The starting design was an 81-residue minibinder, modelled with its first helix lying against helices and a strand of the plant sex determination protein tasselseed-2.

Target sequence: MADDAGRGSSAAAAKKGRLEGKIALITGGASGLGKATAHEFIQEGASVVIADVNSALGVETAQELGPQAHFVHCDVTVEESVAAAVDATVAKHGRLDVMFNNAGIVGALSGTSEVASLDLGQFDRVMSVNVRGTLAGIKHAMRVMAPAGSGSILCMASISGLLGGLGTYPYAVSKLAVAGLVKTAAAELSRHGVRINCISPHAVPTPLVLEQFSQLYPGADQAQLAAIIGGLGELKGATCEAVDVAKAAVYLASDDAKYVSGQNLVVDGGFTTYKNMNMPPRKPQGQE

Starting binder sequence: SAFKRLMIRVRAYLSLALGEDIESPEYKKPVKAVKNEIKEFIRLYREGKAEFTEENKEELKDMLKQYLGDNWKEVWDELFS

Predicted complex (target, then binder):
Amino acid sequence: MADDAGRGSSAAAAKKGRLEGKIALITGGASGLGKATAHEFIQEGASVVIADVNSALGVETAQELGPQAHFVHCDVTVEESVAAAVDATVAKHGRLDVMFNNAGIVGALSGTSEVASLDLGQFDRVMSVNVRGTLAGIKHAMRVMAPAGSGSILCMASISGLLGGLGTYPYAVSKLAVAGLVKTAAAELSRHGVRINCISPHAVPTPLVLEQFSQLYPGADQAQLAAIIGGLGELKGATCEAVDVAKAAVYLASDDAKYVSGQNLVVDGGFTTYKNMNMPPRKPQGQE
Amino acid sequence: SAFKRLMIRVRAYLSLALGEDIESPEYKKPVKAVKNEIKEFIRLYREGKAEFTEENKEELKDMLKQYLGDNWKEVWDELFS
Repeated sequence: MADDAGRGSSAAAAKKGRLEGKIALITGGASGLGKATAHEFIQEGASVVIADVNSALGVETAQELGPQAHFVHCDVTVEESVAAAVDATVAKHGRLDVMFNNAGIVGALSGTSEVASLDLGQFDRVMSVNVRGTLAGIKHAMRVMAPAGSGSILCMASISGLLGGLGTYPYAVSKLAVAGLVKTAAAELSRHGVRINCISPHAVPTPLVLEQFSQLYPGADQAQLAAIIGGLGELKGATCEAVDVAKAAVYLASDDAKYVSGQNLVVDGGFTTYKNMNMPPRKPQGQE
Repeated sequence: SAFKRLMIRVRAYLSLALGEDIESPEYKKPVKAVKNEIKEFIRLYREGKAEFTEENKEELKDMLKQYLGDNWKEVWDELFS
């Protein structure tokens, strides 16, 4: 640190980030919101292990994020894989301060929006990743955090878990369940000094979300799809971006949130808190 | 199976060693964890509590080669020589 003081005022000004010295493990960390969160955690002084089933992308993302990022292979549908990722993180860094259960899938759009023809195999697949995978992450993070008497567990939910009709049956039910896991676990985890919260974002135009919307709007290019996603929001002049979600995760992971547990931090520009009435147009003004 | 469990755990630790300087703690710590996992599995095998077929041995070698490159043999020889 003393040698770094000679590099310039901006380096000294950023010496102590909000996550300085914290060790984070992020599932689904190779892409999308997981990657964006890994980036913001590192900017705040954390060391991050990104966990993902896609090893090629995971290695590429860890290299891109720099020397404070490392990759571990993890399939969240396999409990032993989650346990191993947690244990490997602790073996490498000596501790685990933040567990972000971010891995998730939306699943197939076909057979998932009409209940009478719902494909329960697709439902089971989504639940195995989004719910069981999250619970495995909670379980194994708690296994190492409880003896330490400290920790912050984060789970990725969605506004689809707050309002019916915003997503497919498997995805929406899975994200409702994630919020339920957080409330349920908070009661026990509090007795061990471990906080647990979830984040419920509005749709963010990540590569995964763009790919999904391309199936709904064949022929639209990525700019058109991003515009569609942005137009769904309520807050004028803003679109929910990956960095907005990542910064919410920074807050919940940091000591600034030391008294925040059991909560669902909704990052949606007000989308789920009110309903505007769509009144019919009044008589046209000034025109014939 | 005990061997399946071993392979899952070894892959996780090897992922963390990937691309690290062989003399650094960042390489040595994960590789030590790999050795410890394999030693525990060998103990279970010798006690009759796990199977370790010739096919299993080749699978483990291949994983070590994939992640450790030329350094795989030193790890293998320490454990099985």

Along that helix, Arg5 and Arg9 formed salt bridges with target Glu80, and Arg9 also paired with target Asp87. Ile8, Ala12 and Tyr13 lined the same target helix. Arg11 and Ser15 faced the target strand around His73, while Leu16 lay among target Val72, Ala88 and Lys92. All structures and binding effects described here were predicted, not measured.

## Design 1: Arg9Lys

Arg9Lys underperformed the starting design in silico. Arginine had bridged target Glu80 and Asp87 while resting on Ala84, whereas lysine only grazed Ala84. The charge was unchanged, so the reach and breadth of arginine's guanidinium group probably mattered.

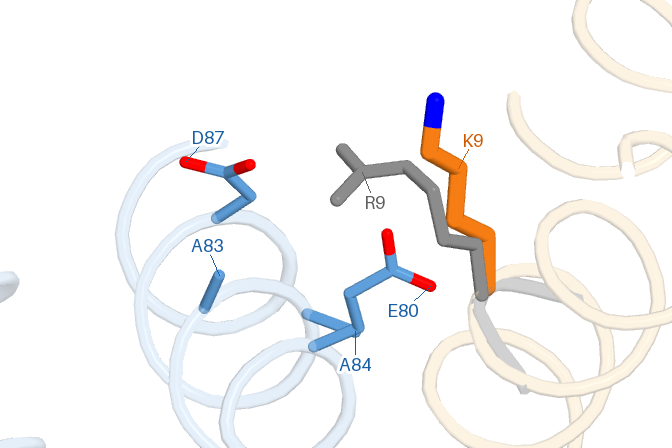
Arg9Lys beside target Glu80, Ala84 and Asp87, with the old side chain gray, the new one orange and target residues blue. In every panel, a dashed line is a polar contact in that particular model; only those that persist from model to model count as bonds in the text.

## Design 2: Ala12Ile/Ser15Val

Ala12Ile/Ser15Val underperformed by a wide margin in silico, and the binder could not be placed reliably. Ala12 had sat against target Ala84, and Ser15 had hydrogen-bonded to the backbone of target His73. Crowding by isoleucine or loss of the serine hydroxyl could have been responsible.

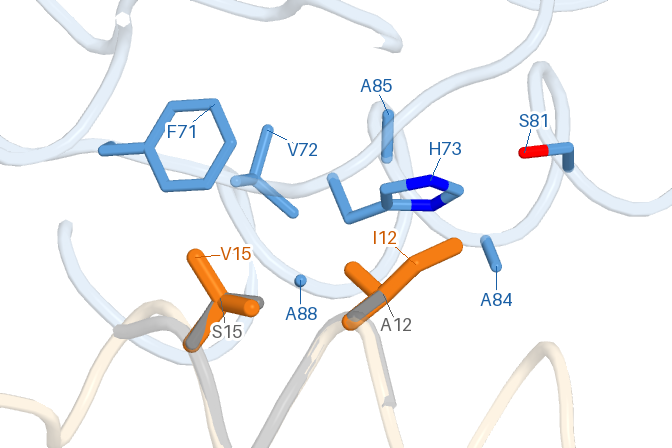
Ala12Ile/Ser15Val laid onto the earlier pose, near target Val72, His73, Ala84 and Ala88.

## Design 3: Arg5Lys/Glu26Arg

Arg5Lys/Glu26Arg roughly matched the start in silico and was not kept. Lys5 still touched target Glu80 but made no salt bridge. On the binder's second helix, Glu26 had only brushed target Lys92, while Arg26 hydrogen-bonded to target His70 and the Pro67 backbone. Gain and loss may have cancelled, or both may have been minor.

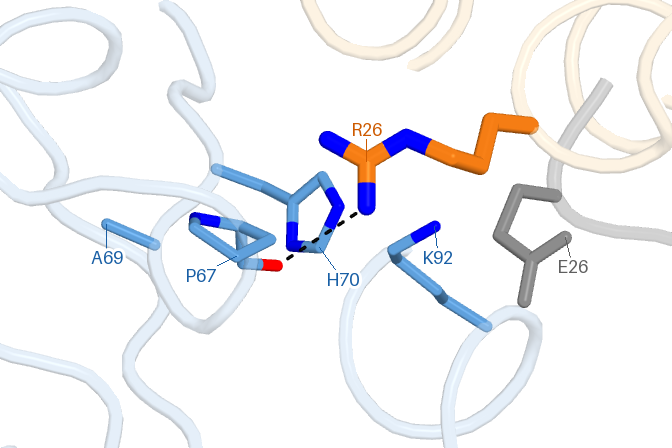
Glu26Arg with target Pro67, His70 and Lys92.

## Design 4: Arg9Tyr/Tyr13Asn

With Arg9Tyr/Tyr13Asn, the binder greatly underperformed in silico. Tyr9 lost arginine's salt bridges and found no stable partner. Asn13 scarcely reached target Ala88, where tyrosine had covered Ala88 and Ala91. New hydrogen bonds from binder Lys29 and Tyr67 apparently could not compensate.

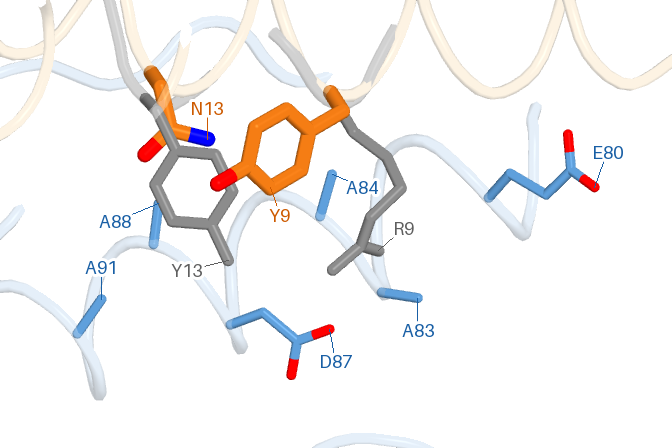
Arg9Tyr/Tyr13Asn opposite target Glu80, Asp87, Ala88 and Ala91.

## Design 5: Arg9Leu/Ser15Trp

In silico, Arg9Leu/Ser15Trp underperformed the start. Leu9 kept contact with target Ala84 but could not pair with the acids. Trp15 exchanged serine's hydrogen bond for broad packing across target Ser55, Val59, Phe71, Val72 and His73. Given Design 1, the lost salt bridges were the likelier cause, leaving tryptophan's own effect unresolved.

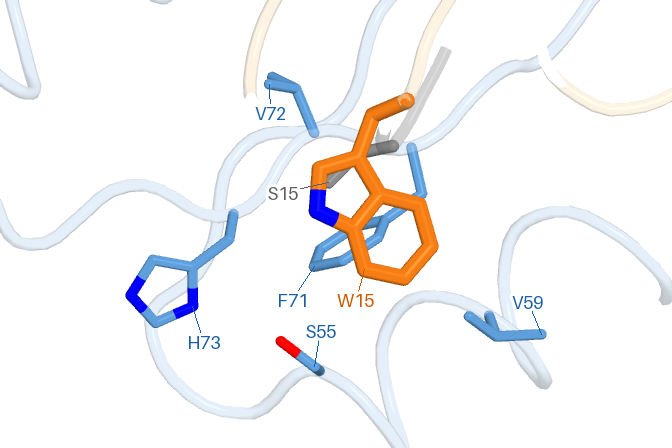
Ser15Trp with target Ser55, Val59 and Phe71 through His73.

## Design 6: Ala12Met

The single mutation Ala12Met underperformed heavily in silico. Methionine reached beyond target Ala84 to Val72 and Ala88, but binder Arg9 lost its bridge to target Asp87, and Tyr13 left target Ala88. The longer side chain probably wedged the helices apart, gaining contacts at its neighbours' expense.

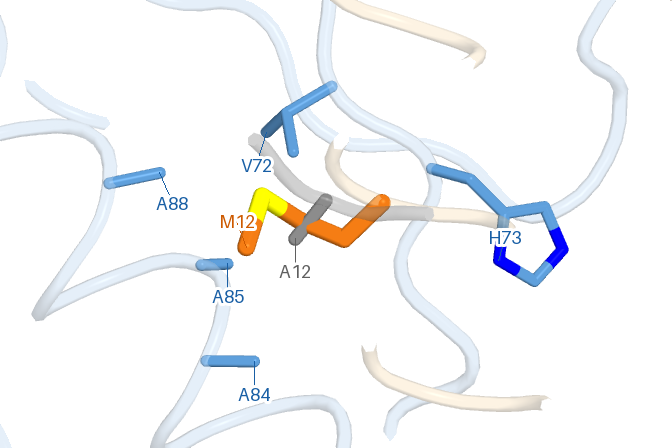
Ala12Met among target Val72, Ala84 and Ala88.

## Design 7: Ile8Met

Ile8Met performed on a par with the start in silico and was set aside. Methionine preserved isoleucine's contacts with target Glu80 and Ser81 and added Val78. This site seemed to have room for a longer hydrophobic chain without rewarding it.

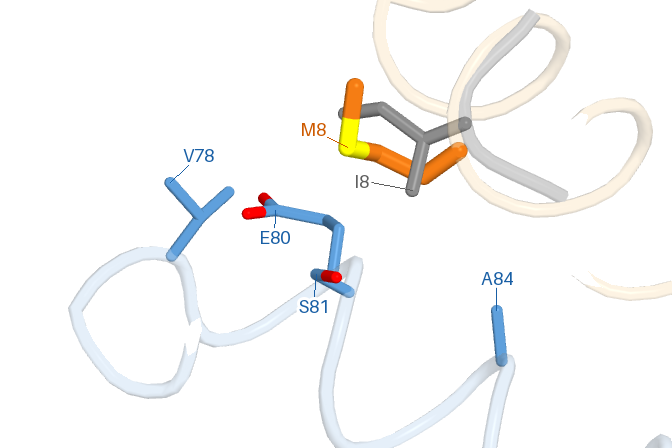
Ile8Met near target Val78, Glu80 and Ser81.

## Design 8: Arg5Tyr/Glu20Leu

Arg5Tyr/Glu20Leu made little difference in silico, so the start remained the working design. Tyr5 lay against target Glu80 without a salt bridge, and loop residue 20 skimmed target His70 as before. Together with Design 3, this suggested that the Arg5 bridge was dispensable.

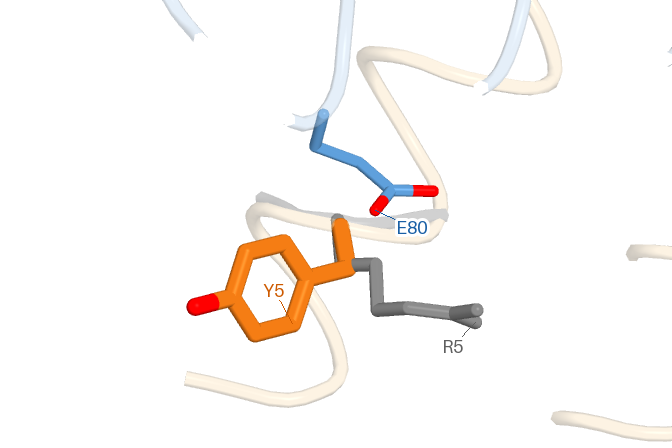
Arg5Tyr beside target Glu80.

## Design 9: Tyr13His

Tyr13His outperformed the start in silico and became the working design. Histidine stayed against target Ala88 but gave up Ala91. A smaller polar ring may have fitted more comfortably beside the target helix, although the contacts alone did not explain the gain.

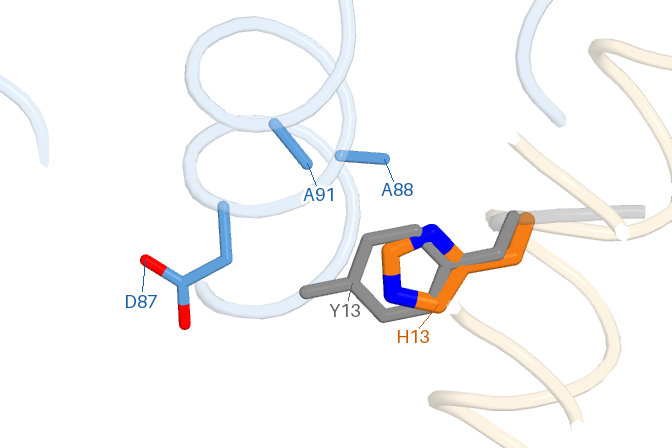
Tyr13His with target Asp87, Ala88 and Ala91.

## Design 10: Glu26Ser/Lys29Arg

Adding Glu26Ser/Lys29Arg gave a binder that outperformed the working design in silico, and both mutations were kept. The old second-helix residues had only grazed target Lys92. Now the Ser26 backbone hydrogen-bonded to that lysine, while Arg29 lay against it and bonded to its backbone.

The first helix also adjusted: Leu16 gained a backbone hydrogen bond to target Lys92, Arg11 bonded to target Ser55, and Ser15 lost its bond to target His73. Closer engagement of the target helix's end plausibly helped, but neither mutation was tested alone.

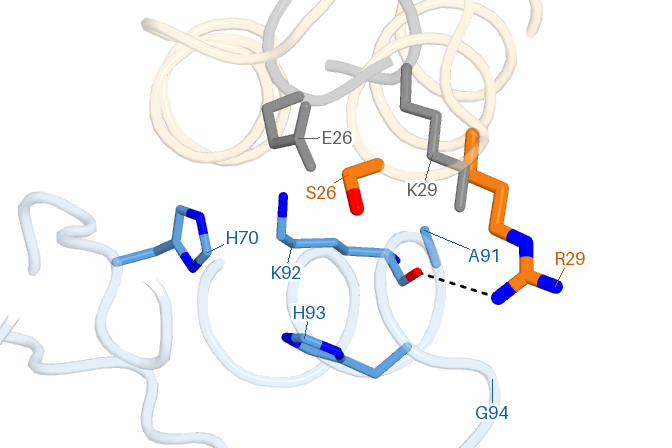
Glu26Ser/Lys29Arg near target His70, Ala91 and Lys92.

## Design 11: Ala12Tyr

Ala12Tyr sharply underperformed the new working design in silico and yielded no trustworthy model of the complex. As with isoleucine and methionine, the likely problem was bulk where alanine's methyl group had fitted against target Ala84.

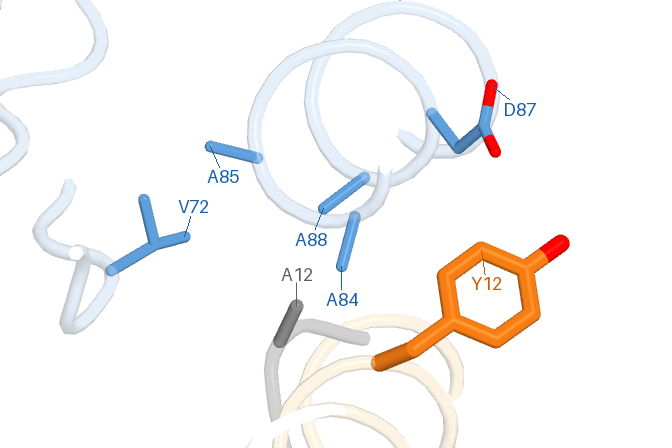
Ala12Tyr with target Val72, Ala84 and Ala88.

## Design 12: Leu16Trp/Ser26Ala

Leu16Trp/Ser26Ala also underperformed severely in silico, leaving the binder's placement uncertain. Leu16 had nestled among target Val49, His70, Ala88 and Lys92, a space probably too tight for tryptophan. Ser26 had bonded through its backbone, which alanine could also do, so position 16 was the stronger suspect.

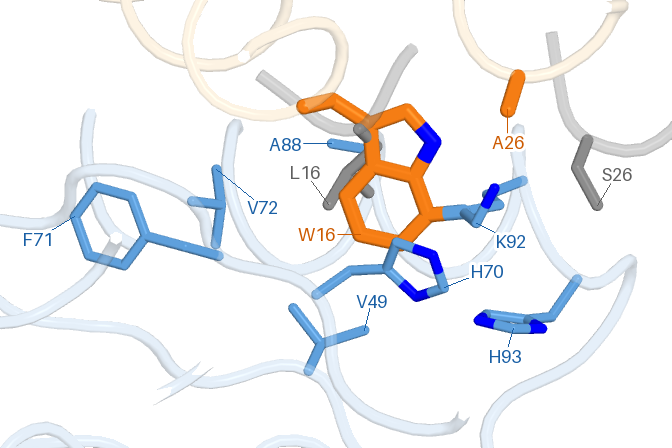
Leu16Trp/Ser26Ala near target Val49, His70, Ala88 and Lys92.

## Design 13: Arg9Tyr/Arg11Lys

The Arg9Tyr/Arg11Lys design underperformed by a large margin in silico. Tyr9 merely brushed target Ala84, forfeiting the bridges to Glu80 and Asp87. Lys11 stayed on target His73 but lost the hydrogen bond to Ser55, and binder Arg5 and Glu20 lost their salt bridges too. Every design lacking Arg9 had done worse, which pointed to that position, though Lys11 may have contributed.

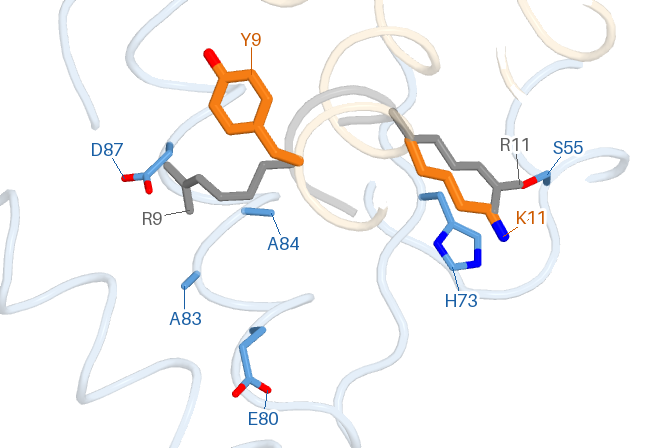
Arg9Tyr/Arg11Lys with target Ser55, His73, Glu80 and Asp87.

## Design 14: Arg11Phe/Leu16Gln

In silico, Arg11Phe/Leu16Gln greatly underperformed, and no dependable binding arrangement emerged. Phenylalanine could not reproduce arginine's hydrogen bond to target Ser55, and glutamine put a polar amide where leucine had met target Val49 and Ala88. Either change could have been costly.

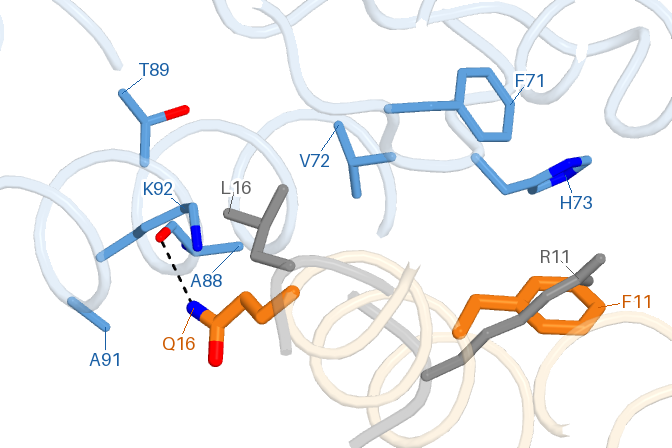
Arg11Phe/Leu16Gln near target Val72, His73, Ala88 and Lys92.

## Design 15: Ser15Trp/Pro30Leu

Ser15Trp/Pro30Leu outperformed the working design in silico and replaced it. Ser15 had by now touched only target Val72, whereas tryptophan's broad ring spread over Ser55, Val59, Phe71, Val72 and His73. On the second helix, Leu30 extended proline's contact with target Lys92 to Ala91.

The added packing apparently outweighed the loss of the binder's Arg5 salt bridge and Arg11 hydrogen bond. Unlike in Design 5, Trp15 came with Arg9 intact, but its share of the gain could not be separated from that of Leu30.

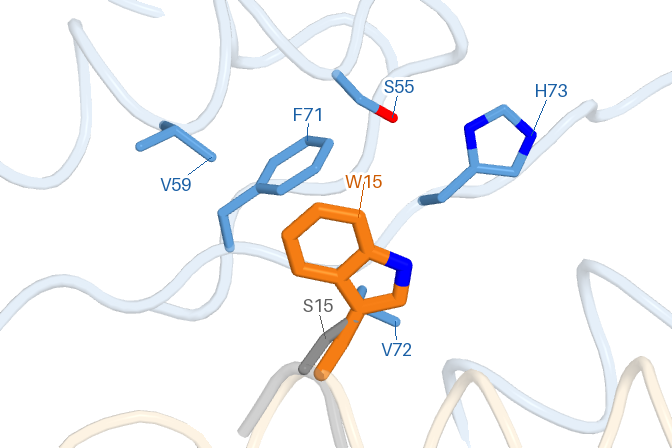
Ser15Trp beside target Ser55, Val59, Phe71, Val72 and His73.

## Design 16: Leu16Tyr

Leu16Tyr strongly underperformed the working design in silico. Tyrosine reached target Thr89 but lost leucine's contact with Val72 and its backbone hydrogen bond to Lys92. Binder Trp15 also came away from target Ser55, Val72 and His73, suggesting that the larger ring at position 16 had displaced its neighbour.

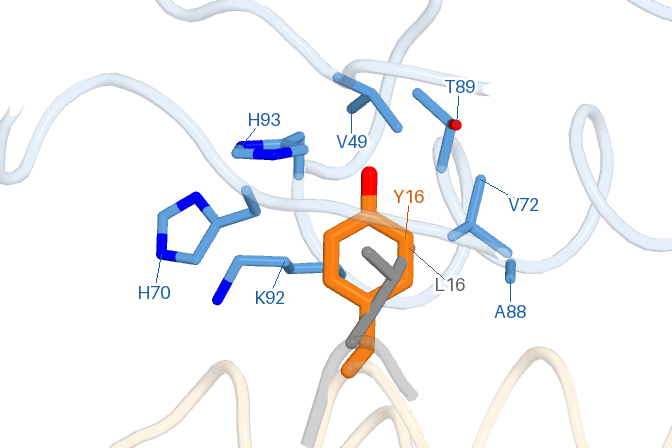
Leu16Tyr among target Val49, Val72, Thr89 and Lys92.

## The final design and the target's preferences

Design 15 was the best overall. It carried Tyr13His/Ser15Trp/Glu26Ser/Lys29Arg/Pro30Leu and far outperformed the start in silico, with a confidently predicted interface.

Final binder sequence: SAFKRLMIRVRAHLWLALGEDIESPSYKRLVKAVKNEIKEFIRLYREGKAEFTEENKEELKDMLKQYLGDNWKEVWDELFS

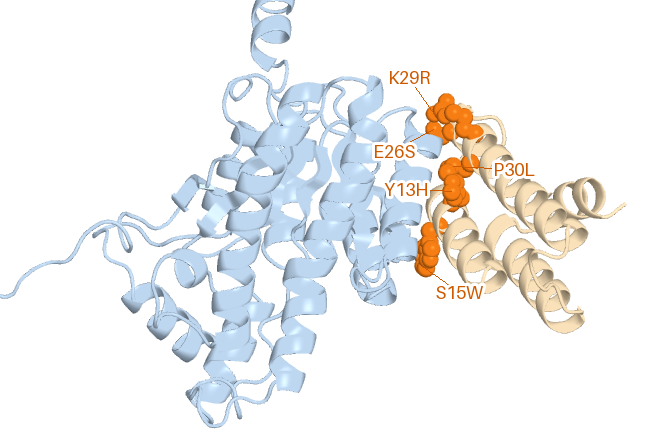
The final complex, with the target pale blue, the binder pale orange and side chains that differ from the start as orange spheres.

The predictions favored a first helix built around Arg9 to bridge target Glu80 and Asp87, a small Ala12 against target Ala84, and a medium-sized hydrophobic Leu16 between the target's helix and strands. They preferred histidine to tyrosine at position 13. In paired mutations, they also favored Ser26 with Arg29 for hydrogen bonding around target Lys92, and a broad Trp15 over target Phe71 to His73 with a hydrophobic Leu30 beside target Ala91.

Binder positions 5 and 8 tolerated the substitutions tried. The changes to avoid, according to the predictions, were replacing Arg9, enlarging Ala12, and putting an aromatic or probably a polar residue at position 16, even when the new side chain reached fresh parts of the target.